# Fitting a minibinder to a GCN5-related N-acetyltransferase

How can a small helical protein cover a surface that mixes nonpolar side chains, the exposed backbone of a strand and positive charges? This site on a GCN5-related N-acetyltransferase from Bacillota presents all three, and each has its own chemistry.

Target sequence: MQSEFTMTIGQYQISTEFERLQPDVVWRFLTEHSTWARGIPYETFYRTIQNSLNFGAYDDRGRQVGFARVVTDYGQFAYICDVFVLQQHRGRGLGKALMAAIMSHPALAQLRRYALDTADAQGLYARYGFRNLSDPSVHMEILSRSTDVWPRS

Starting minibinder, with 68 residues and two helices: PPDIEDLEDKIIQASVLIQLIEQMKKKSAKGKDGDDSVIKFLKKKLKKLLKEIEPALKAIIKEIKESQ

Predicted starting complex, target first:
Amino acid sequence: MQSEFTMTIGQYQISTEFERLQPDVVWRFLTEHSTWARGIPYETFYRTIQNSLNFGAYDDRGRQVGFARVVTDYGQFAYICDVFVLQQHRGRGLGKALMAAIMSHPALAQLRRYALDTADAQGLYARYGFRNLSDPSVHMEILSRSTDVWPRS
Amino acid sequence: PPDIEDLEDKIIQASVLIQLIEQMKKKSAKGKDGDDSVIKFLKKKLKKLLKEIEPALKAIIKEIKESQ
């Protein structure tokens, strides 16, 4: 539905093409190495990328080395999540490139609200205008434990 | 010392913007999307960013020359 874009940054490419994704690479990182999605079942994970705008980062051999996912209605709201770069490829500007691609993407350029959660990258996101919630008291959530929604097999 | 990380981030942002604007122009010329207002918005964003990059780069070059 949305236009597909490919951007070159040094020896890497960032693309929104769904068919370029290497889902096993992304899923393995999220389920095995992430702190926020550890234990996510493959079927659940695949459903998330089917319903999101995905940004893949690829090396000069076409292997996926990074990822970001945007949950959005393309009109008012975007939630940026599952941002990672594989360890061997960190420190080369890929996280910055993924964020630049997200914040400049034509379908995401003029939304009213962009949101994300970060444990330790506040400095990175602040450069794009993200700030702590102006009034946290109006924000509410139900947060289930992963063991309650992602049963172990 | 100059904030080299901030300049690097701005250069990456500019590179992404340039590439997106070029792709948007090609799609508009082919009659796809018709997003001239989005192209103008992205061009304005790029112009602001380039105004920040130029003086920052000059400052870093000056700092390097003075540290010889």
């Amino acid at each position: 539905m949305q236009s597909e874009f490919t951007m070159t940054i040094g020896q890497y490419q960032i693309s929104t093409e769904f068919e370029r994704l290497q889902p096993d690479v992304v899923w393995r990182f999220l389920t095995e190495h992430s702190t926020w999605a550890r234990g996510i079942p493959y079927e659940t994970f695949y459903r998330t990328i089917q319903n999101s705008l995905n940004f893949g980062a690829y090396d000069d051999r076409g292997r996926q080395v990074g990822f970001a996912r945007v949950v959005t209605d393309y009109g008012q709201f975007a939630y940026i999540c599952d941002v990672f770069v594989l360890q061997q490829h960190r420190g080369r500007g890929l996280g910055k490139a993924l964020m630049a691609a997200i914040m400049s993407h034509p379908a995401l350029a003029q939304l009213r609200r962009y949101a994300l959660d970060t444990a330790d990258a506040q400095g990175l996101y602040a450069r794009y205008g993200f700030r702590n919630l102006s009034d946290p008291s109006v924000h509410m959530e139900i947060l289930s434990r992963s063991t309650d929604v992602w049963p172990r097999s | 010392p100059p904030d080299i990380e901030d300049l690097e981030d701005k250069i990456i942002q500019a590179s992404v913007l340039i590439q997106l604007i070029e792709q948007m122009k090609k799609k508009s010329a082919k009659g796809k999307d018709g997003d001239d207002s989005v192209i103008k918005f992205l061009k304005k964003k790029l112009k602001k960013l380039l105004k920040e990059i130029e003086p920052a780069l000059k400052a870093i070059i000056k700092e390097i020359k003075e540290s010889q």

All structures and binding effects here are computed rather than measured. Each candidate is built on and compared with the incumbent, the best design so far. Replacements always refer to the binder.

## The strand edge and the flanks of the site

Problem: Summarise the binding consequence of E5D/Q23F/F41A.

Solution: Reduced predicted binding. In the incumbent, E5 on the first helix forms a salt bridge with target K96, and Q23 touches target F5 while hydrogen-bonding to the T6 backbone. F41, on the second helix, rests against target A109 and Q110. The candidate cannot be placed reliably, so no single replacement can be blamed.

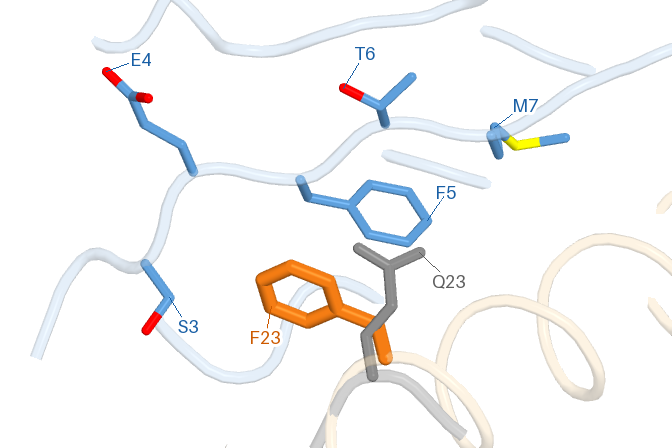
Q23F beside target F5 and T6, with the old side chain gray, the new one orange and target residues blue. Each close-up shows one of several predicted models, with close polar atoms joined by dashes; the discussion ignores those that don't recur across predictions.

Problem: Does V38D bind the target less or more avidly than the incumbent?

Solution: About equally avidly, by prediction. Valine and aspartate at this second-helix position both contact P106 in a target loop, suggesting a spot exposed enough to tolerate charge. The incumbent stays.

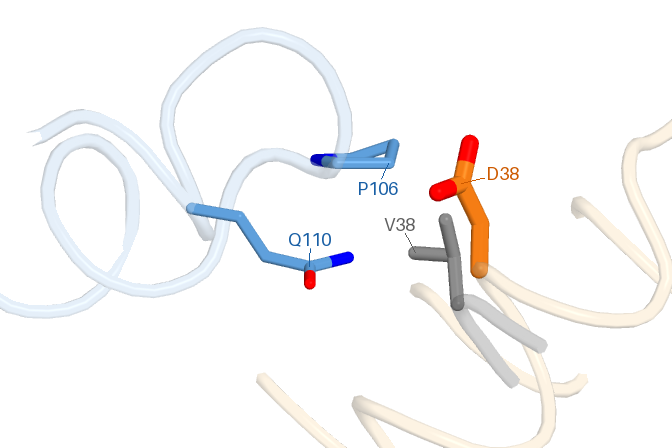
V38D near target P106 and Q110.

Problem: Would F41I hurt the binder's grip?

Solution: No, binding is expected to hold about steady. Isoleucine keeps the contact with target Q110 and loses the one with A109, so the aromatic ring appears dispensable. With no clear gain, the binder retains F41.

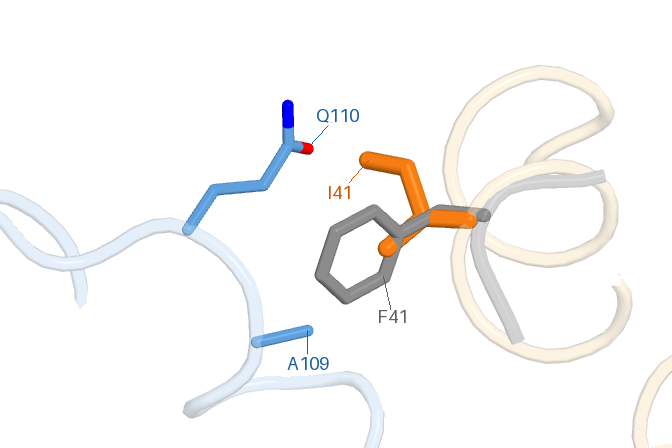
F41I beside target A109 and Q110.

Problem: Does E8N/D9Q/D33E tend to improve or spoil binding?

Solution: It is predicted to spoil it badly. Of the original residues, only first-helix D9 makes steady contact, lying against target K96 and hydrogen-bonding to Y128. Its neighbour E8 and loop residue D33 make none. Removing two negative charges near a basic patch might matter, but the candidate has no dependable bound structure to support that idea.

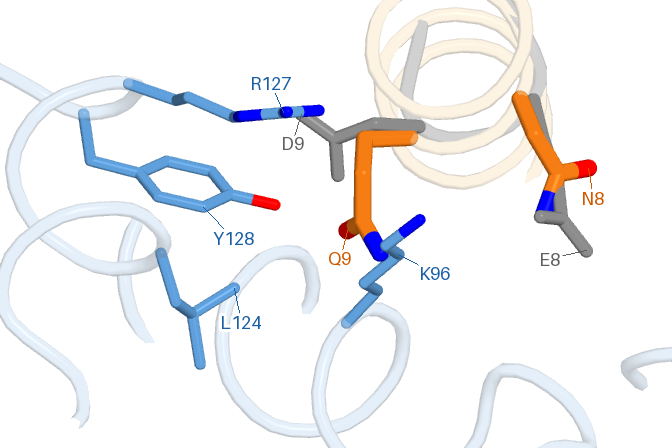
D9Q and E8N laid onto the earlier design's pose, near target K96, R127 and Y128.

Problem: Q13V/Q19F/K27W: keep or toss, binding-wise?

Solution: Toss; predicted binding worsens greatly. Along the incumbent's first helix, Q13 meets target A100 and Y128, while Q19 and K27 hydrogen-bond to the target backbone at T8 and E4, respectively. Phenylalanine cannot reproduce glutamine's hydrogen bond, and tryptophan is shaped very differently from lysine. Both are possible causes, though the candidate's placement is too uncertain to tell.

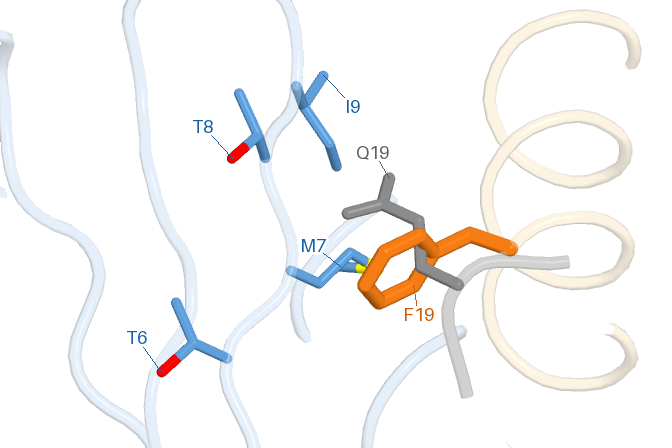
Q19F beside target T6, M7, T8 and I9.

## The nonpolar centre and its polar neighbours

Problem: I only have budget for candidates that improve binding. Does L20I qualify?

Solution: It qualifies; predicted binding goes up, and this becomes the incumbent. Leucine and isoleucine on the first helix both nestle against target F5, M7 and S104. The unchanged partners do not explain the gain, although branching nearer the backbone may fit this largely nonpolar patch better.

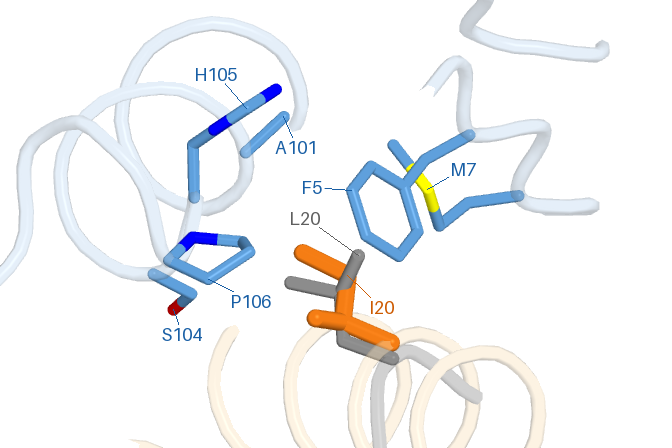
L20I among target F5, M7, S104 and P106.

Problem: Summarise what Q19N does to binding.

Solution: Sharply reduced binding is predicted. Binder Q19 lies against target M7 and hydrogen-bonds to the T8 backbone, whereas the candidate finds no convincing bound arrangement. Asparagine offers the same amide on a chain one carbon shorter, which suggests that reach matters here.

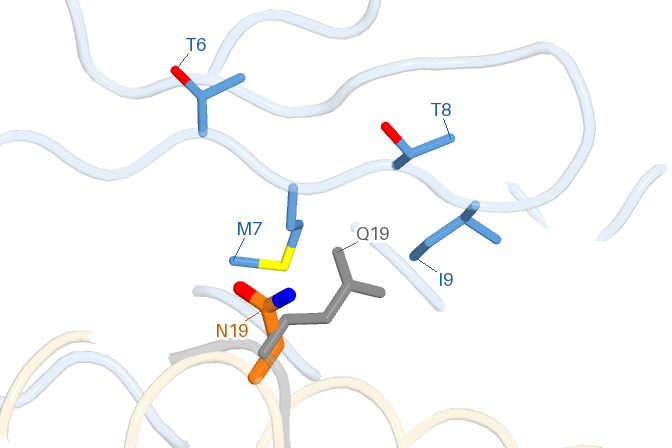
Q19N near target M7 and T8.

Problem: May I ask whether D9K binds less or more avidly than the incumbent?

Solution: Far less avidly, as modelled. In this incumbent, D9 contacts target K96 and forms a salt bridge with R127. Lysine would bring a long, positive side chain close to both. Repulsion or crowding is plausible, but no trustworthy complex emerges to show either.

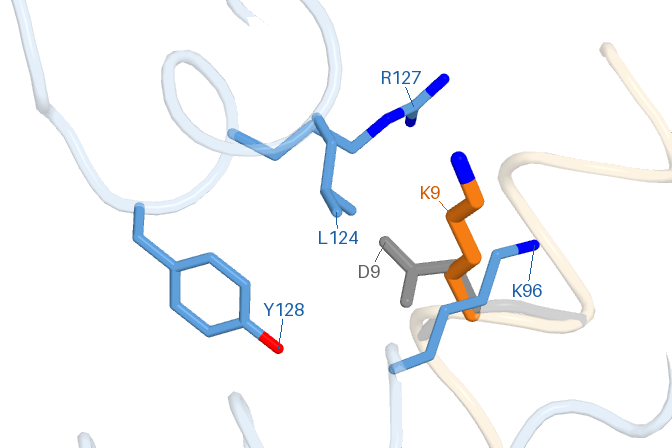
D9K laid onto the earlier design's pose, near target K96, R127 and Y128.

Problem: Would Q23L hurt the binder's grip on the target?

Solution: Yes, it is expected to weaken binding severely. Leucine still touches target F5, but cannot make glutamine's hydrogen bond to the T6 backbone. Nonpolar contact alone seems insufficient at this strand edge.

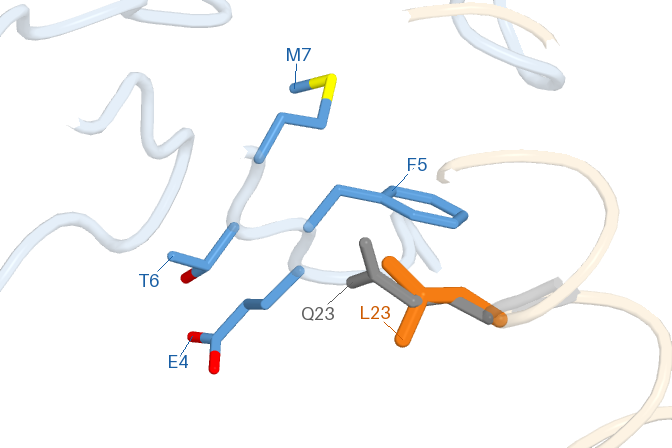
Q23L beside target F5 and T6.

## The helical face and the basic patch

Problem: Could you tell me whether D3E/V16Y/L42Q tends to improve or spoil binding?

Solution: It spoils predicted binding by a wide margin. Binder V16 sits against target I9, A100 and A101, and tyrosine adds target M7 and A97. On the second helix, L42Q trades contact with target P106 for a hydrogen bond to the S104 backbone, while D3E, in a loop, loses a glancing contact with target R127.

Other contacts appear, but binder E5 loses its salt bridge to target K96, and binder I12 parts from K96 and A97. The bulky tyrosine may displace the helix, although its effect is not isolated.

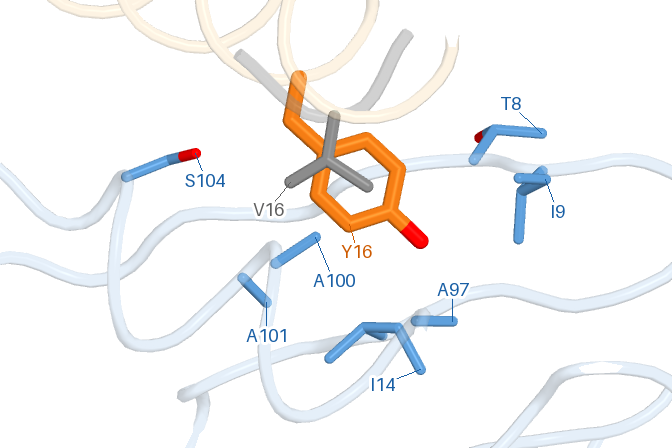
V16Y among target I9, A97, A100 and A101.

Problem: D9A: keep or toss?

Solution: Keep; computed binding improves, and D9A joins L20I in the incumbent. Alanine gives up the salt bridge to target R127 but still contacts K96. Binder E5 gains a backbone hydrogen bond with K96, and binder I20 reaches target P106. Since lysine fares poorly here, as does the candidate containing glutamine, a small, helix-favoring residue may let the binder settle better.

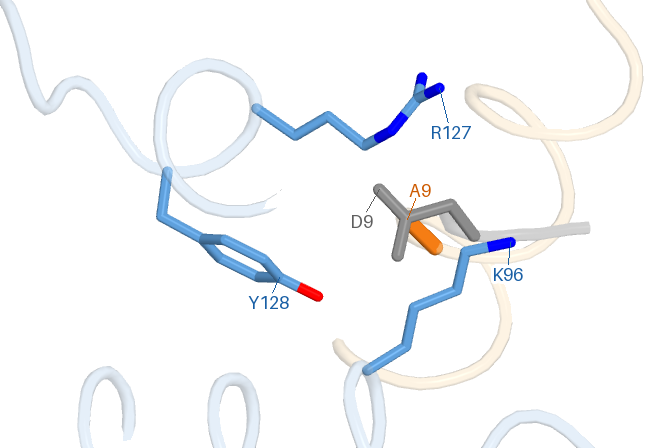
D9A near target K96, R127 and Y128.

Problem: My budget covers only gains in binding. Does I12L/Q13I/P55E qualify?

Solution: It doesn't; predicted binding falls steeply. On the first helix, L12 adds target I9 and A100 to the existing K96 and A97 contacts. Binder I13 retains target A100 and Y128, and second-helix position 55 has no steady partner before or after. Meanwhile, binder E5 switches from target K96 to R127, and binder A9 loses K96. That rearrangement may be costly, but it cannot be pinned on one replacement.

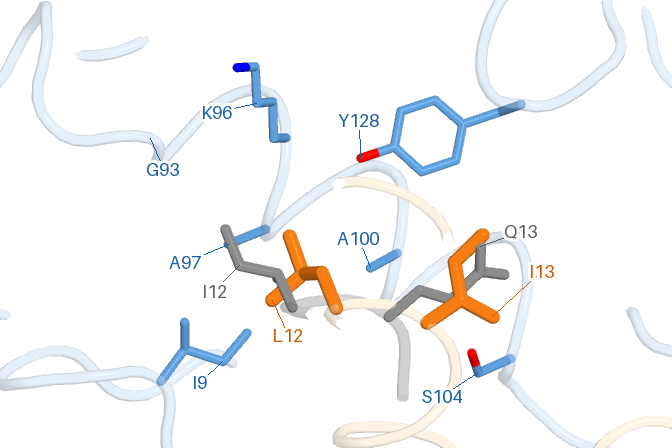
I12L and Q13I near target I9, K96, A97, A100 and Y128.

## The strand, the loops and the central contacts

Problem: Sum up the effect of Q23S on binding.

Solution: Reduced binding, by prediction. Like leucine, serine keeps contact with target F5 and loses the bond to the T6 backbone. It can form hydrogen bonds, but is probably too short to make this one.

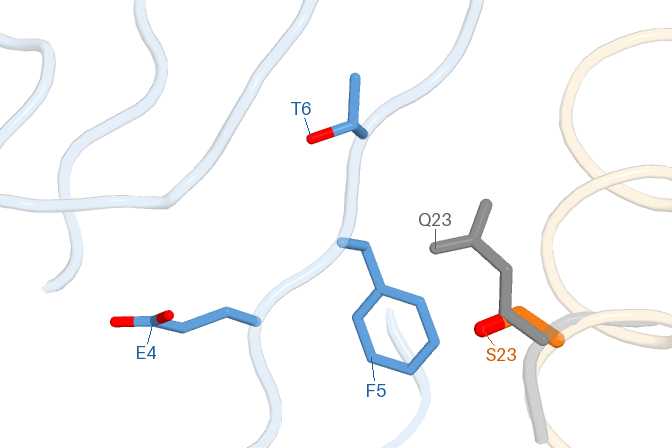
Q23S beside target E4, F5 and T6.

Problem: Does G34V/V38D/L57K bind less or more avidly than the incumbent?

Solution: More avidly, as computed, and all three replacements are carried forward. Loop position 34 and second-helix position 57 have no steady target contact before or after, and position 38 stays against target P106. Binder K27 gains target F5, while binder I20 loses P106. These contacts do not explain the improvement, and V38D alone is roughly neutral in the starting design.

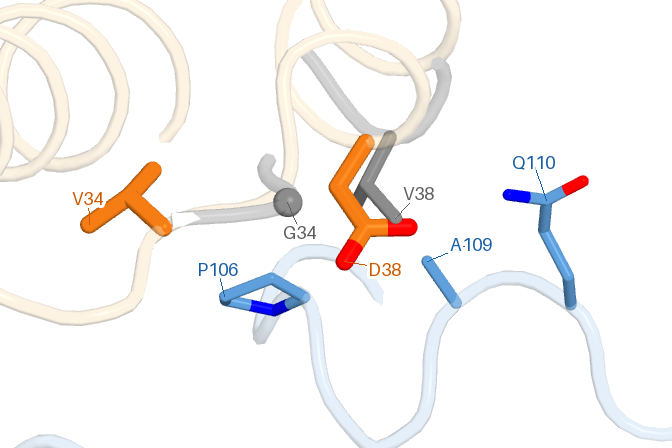
V38D and G34V with target P106, A109 and Q110.

Problem: Would I12L hurt the binder's grip?

Solution: Yes, weaker binding is predicted. Leucine retains target K96 and A97 and adds I9, but binder E5 and E8 both lose salt bridges to K96, with E5 turning to target R127. E5 makes this switch in both candidates carrying I12L, suggesting that isoleucine's shape helps preserve the charge pairing around K96.

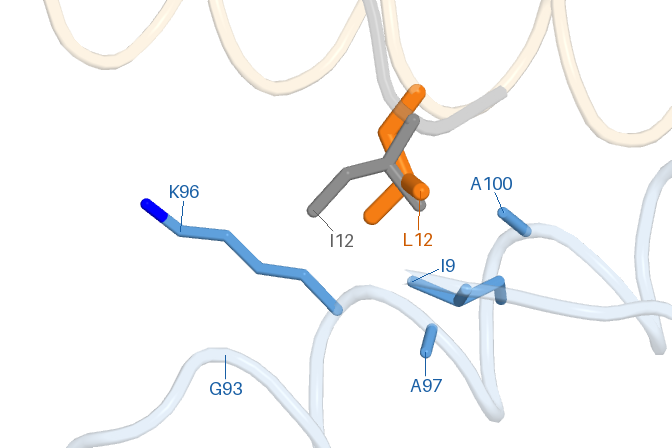
I12L among target I9, K96, A97 and A100.

Problem: Please let me know whether Q13I/V16I/F41I tends to improve or spoil binding.

Solution: It tends to spoil it, in the predictions. Binder positions 13 and 16 keep their partners around target A100, I41 loses target A109, and binder E8 no longer nestles against target K96. F41I alone is about neutral in the starting design, so suspicion falls on the first-helix replacements, though their contacts reveal no clear cause.

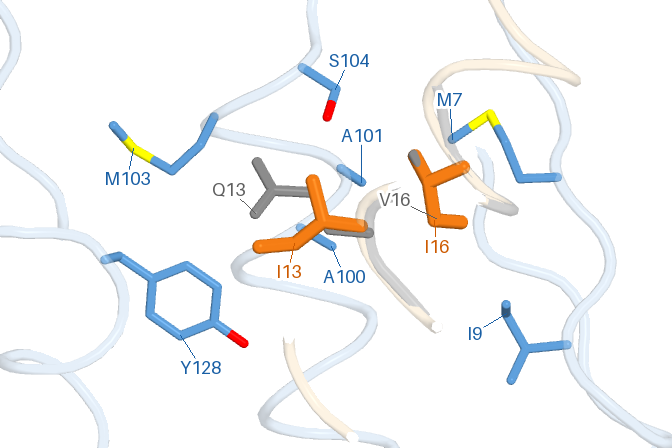
V16I and Q13I near target M7, I9, A100, A101 and Y128.

## The whole interface

The best design carries D9A/L20I/G34V/V38D/L57K and is predicted to bind far better than the start.

Final sequence: PPDIEDLEAKIIQASVLIQIIEQMKKKSAKGKDVDDSDIKFLKKKLKKLLKEIEPAKKAIIKEIKESQ

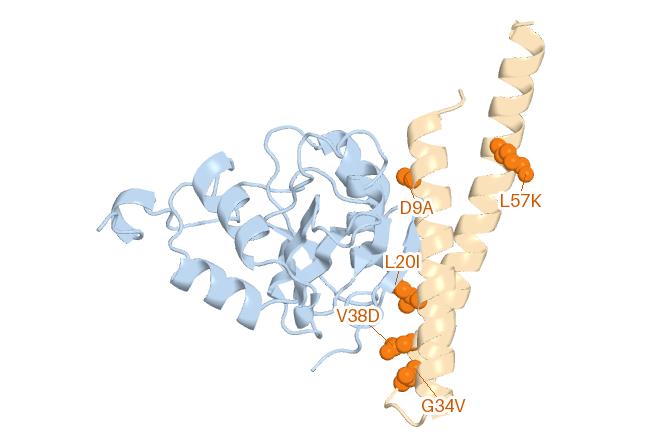
The final complex, with the target pale blue, the binder pale orange and side chains that differ from the start as orange spheres.

The predictions favor a first helix with moderately sized nonpolar residues at its centre: I12 against target K96 and A97, V16 against target M7, I9, A100 and A101, and I20 against target F5, M7 and S104. Shape matters, since isoleucine outperforms leucine at both 12 and 20. Along the strand edge, they favor glutamine at binder positions 19 and 23, long and polar enough to hydrogen-bond to the target backbone at T8 and T6.

At the basic patch, the favored design pairs binder D3 and D6 with target R127, and binder E5 and E8 with target K96, leaving a small alanine at position 9. The second helix appears more tolerant, accepting valine or aspartate at 38 and phenylalanine or isoleucine at 41.

The predictions argue against lysine at binder position 9, a shorter amide at 19 and losing the backbone hydrogen bond at 23. Enlarging V16 or making Q13 nonpolar also looks risky, although that evidence comes only from combined replacements.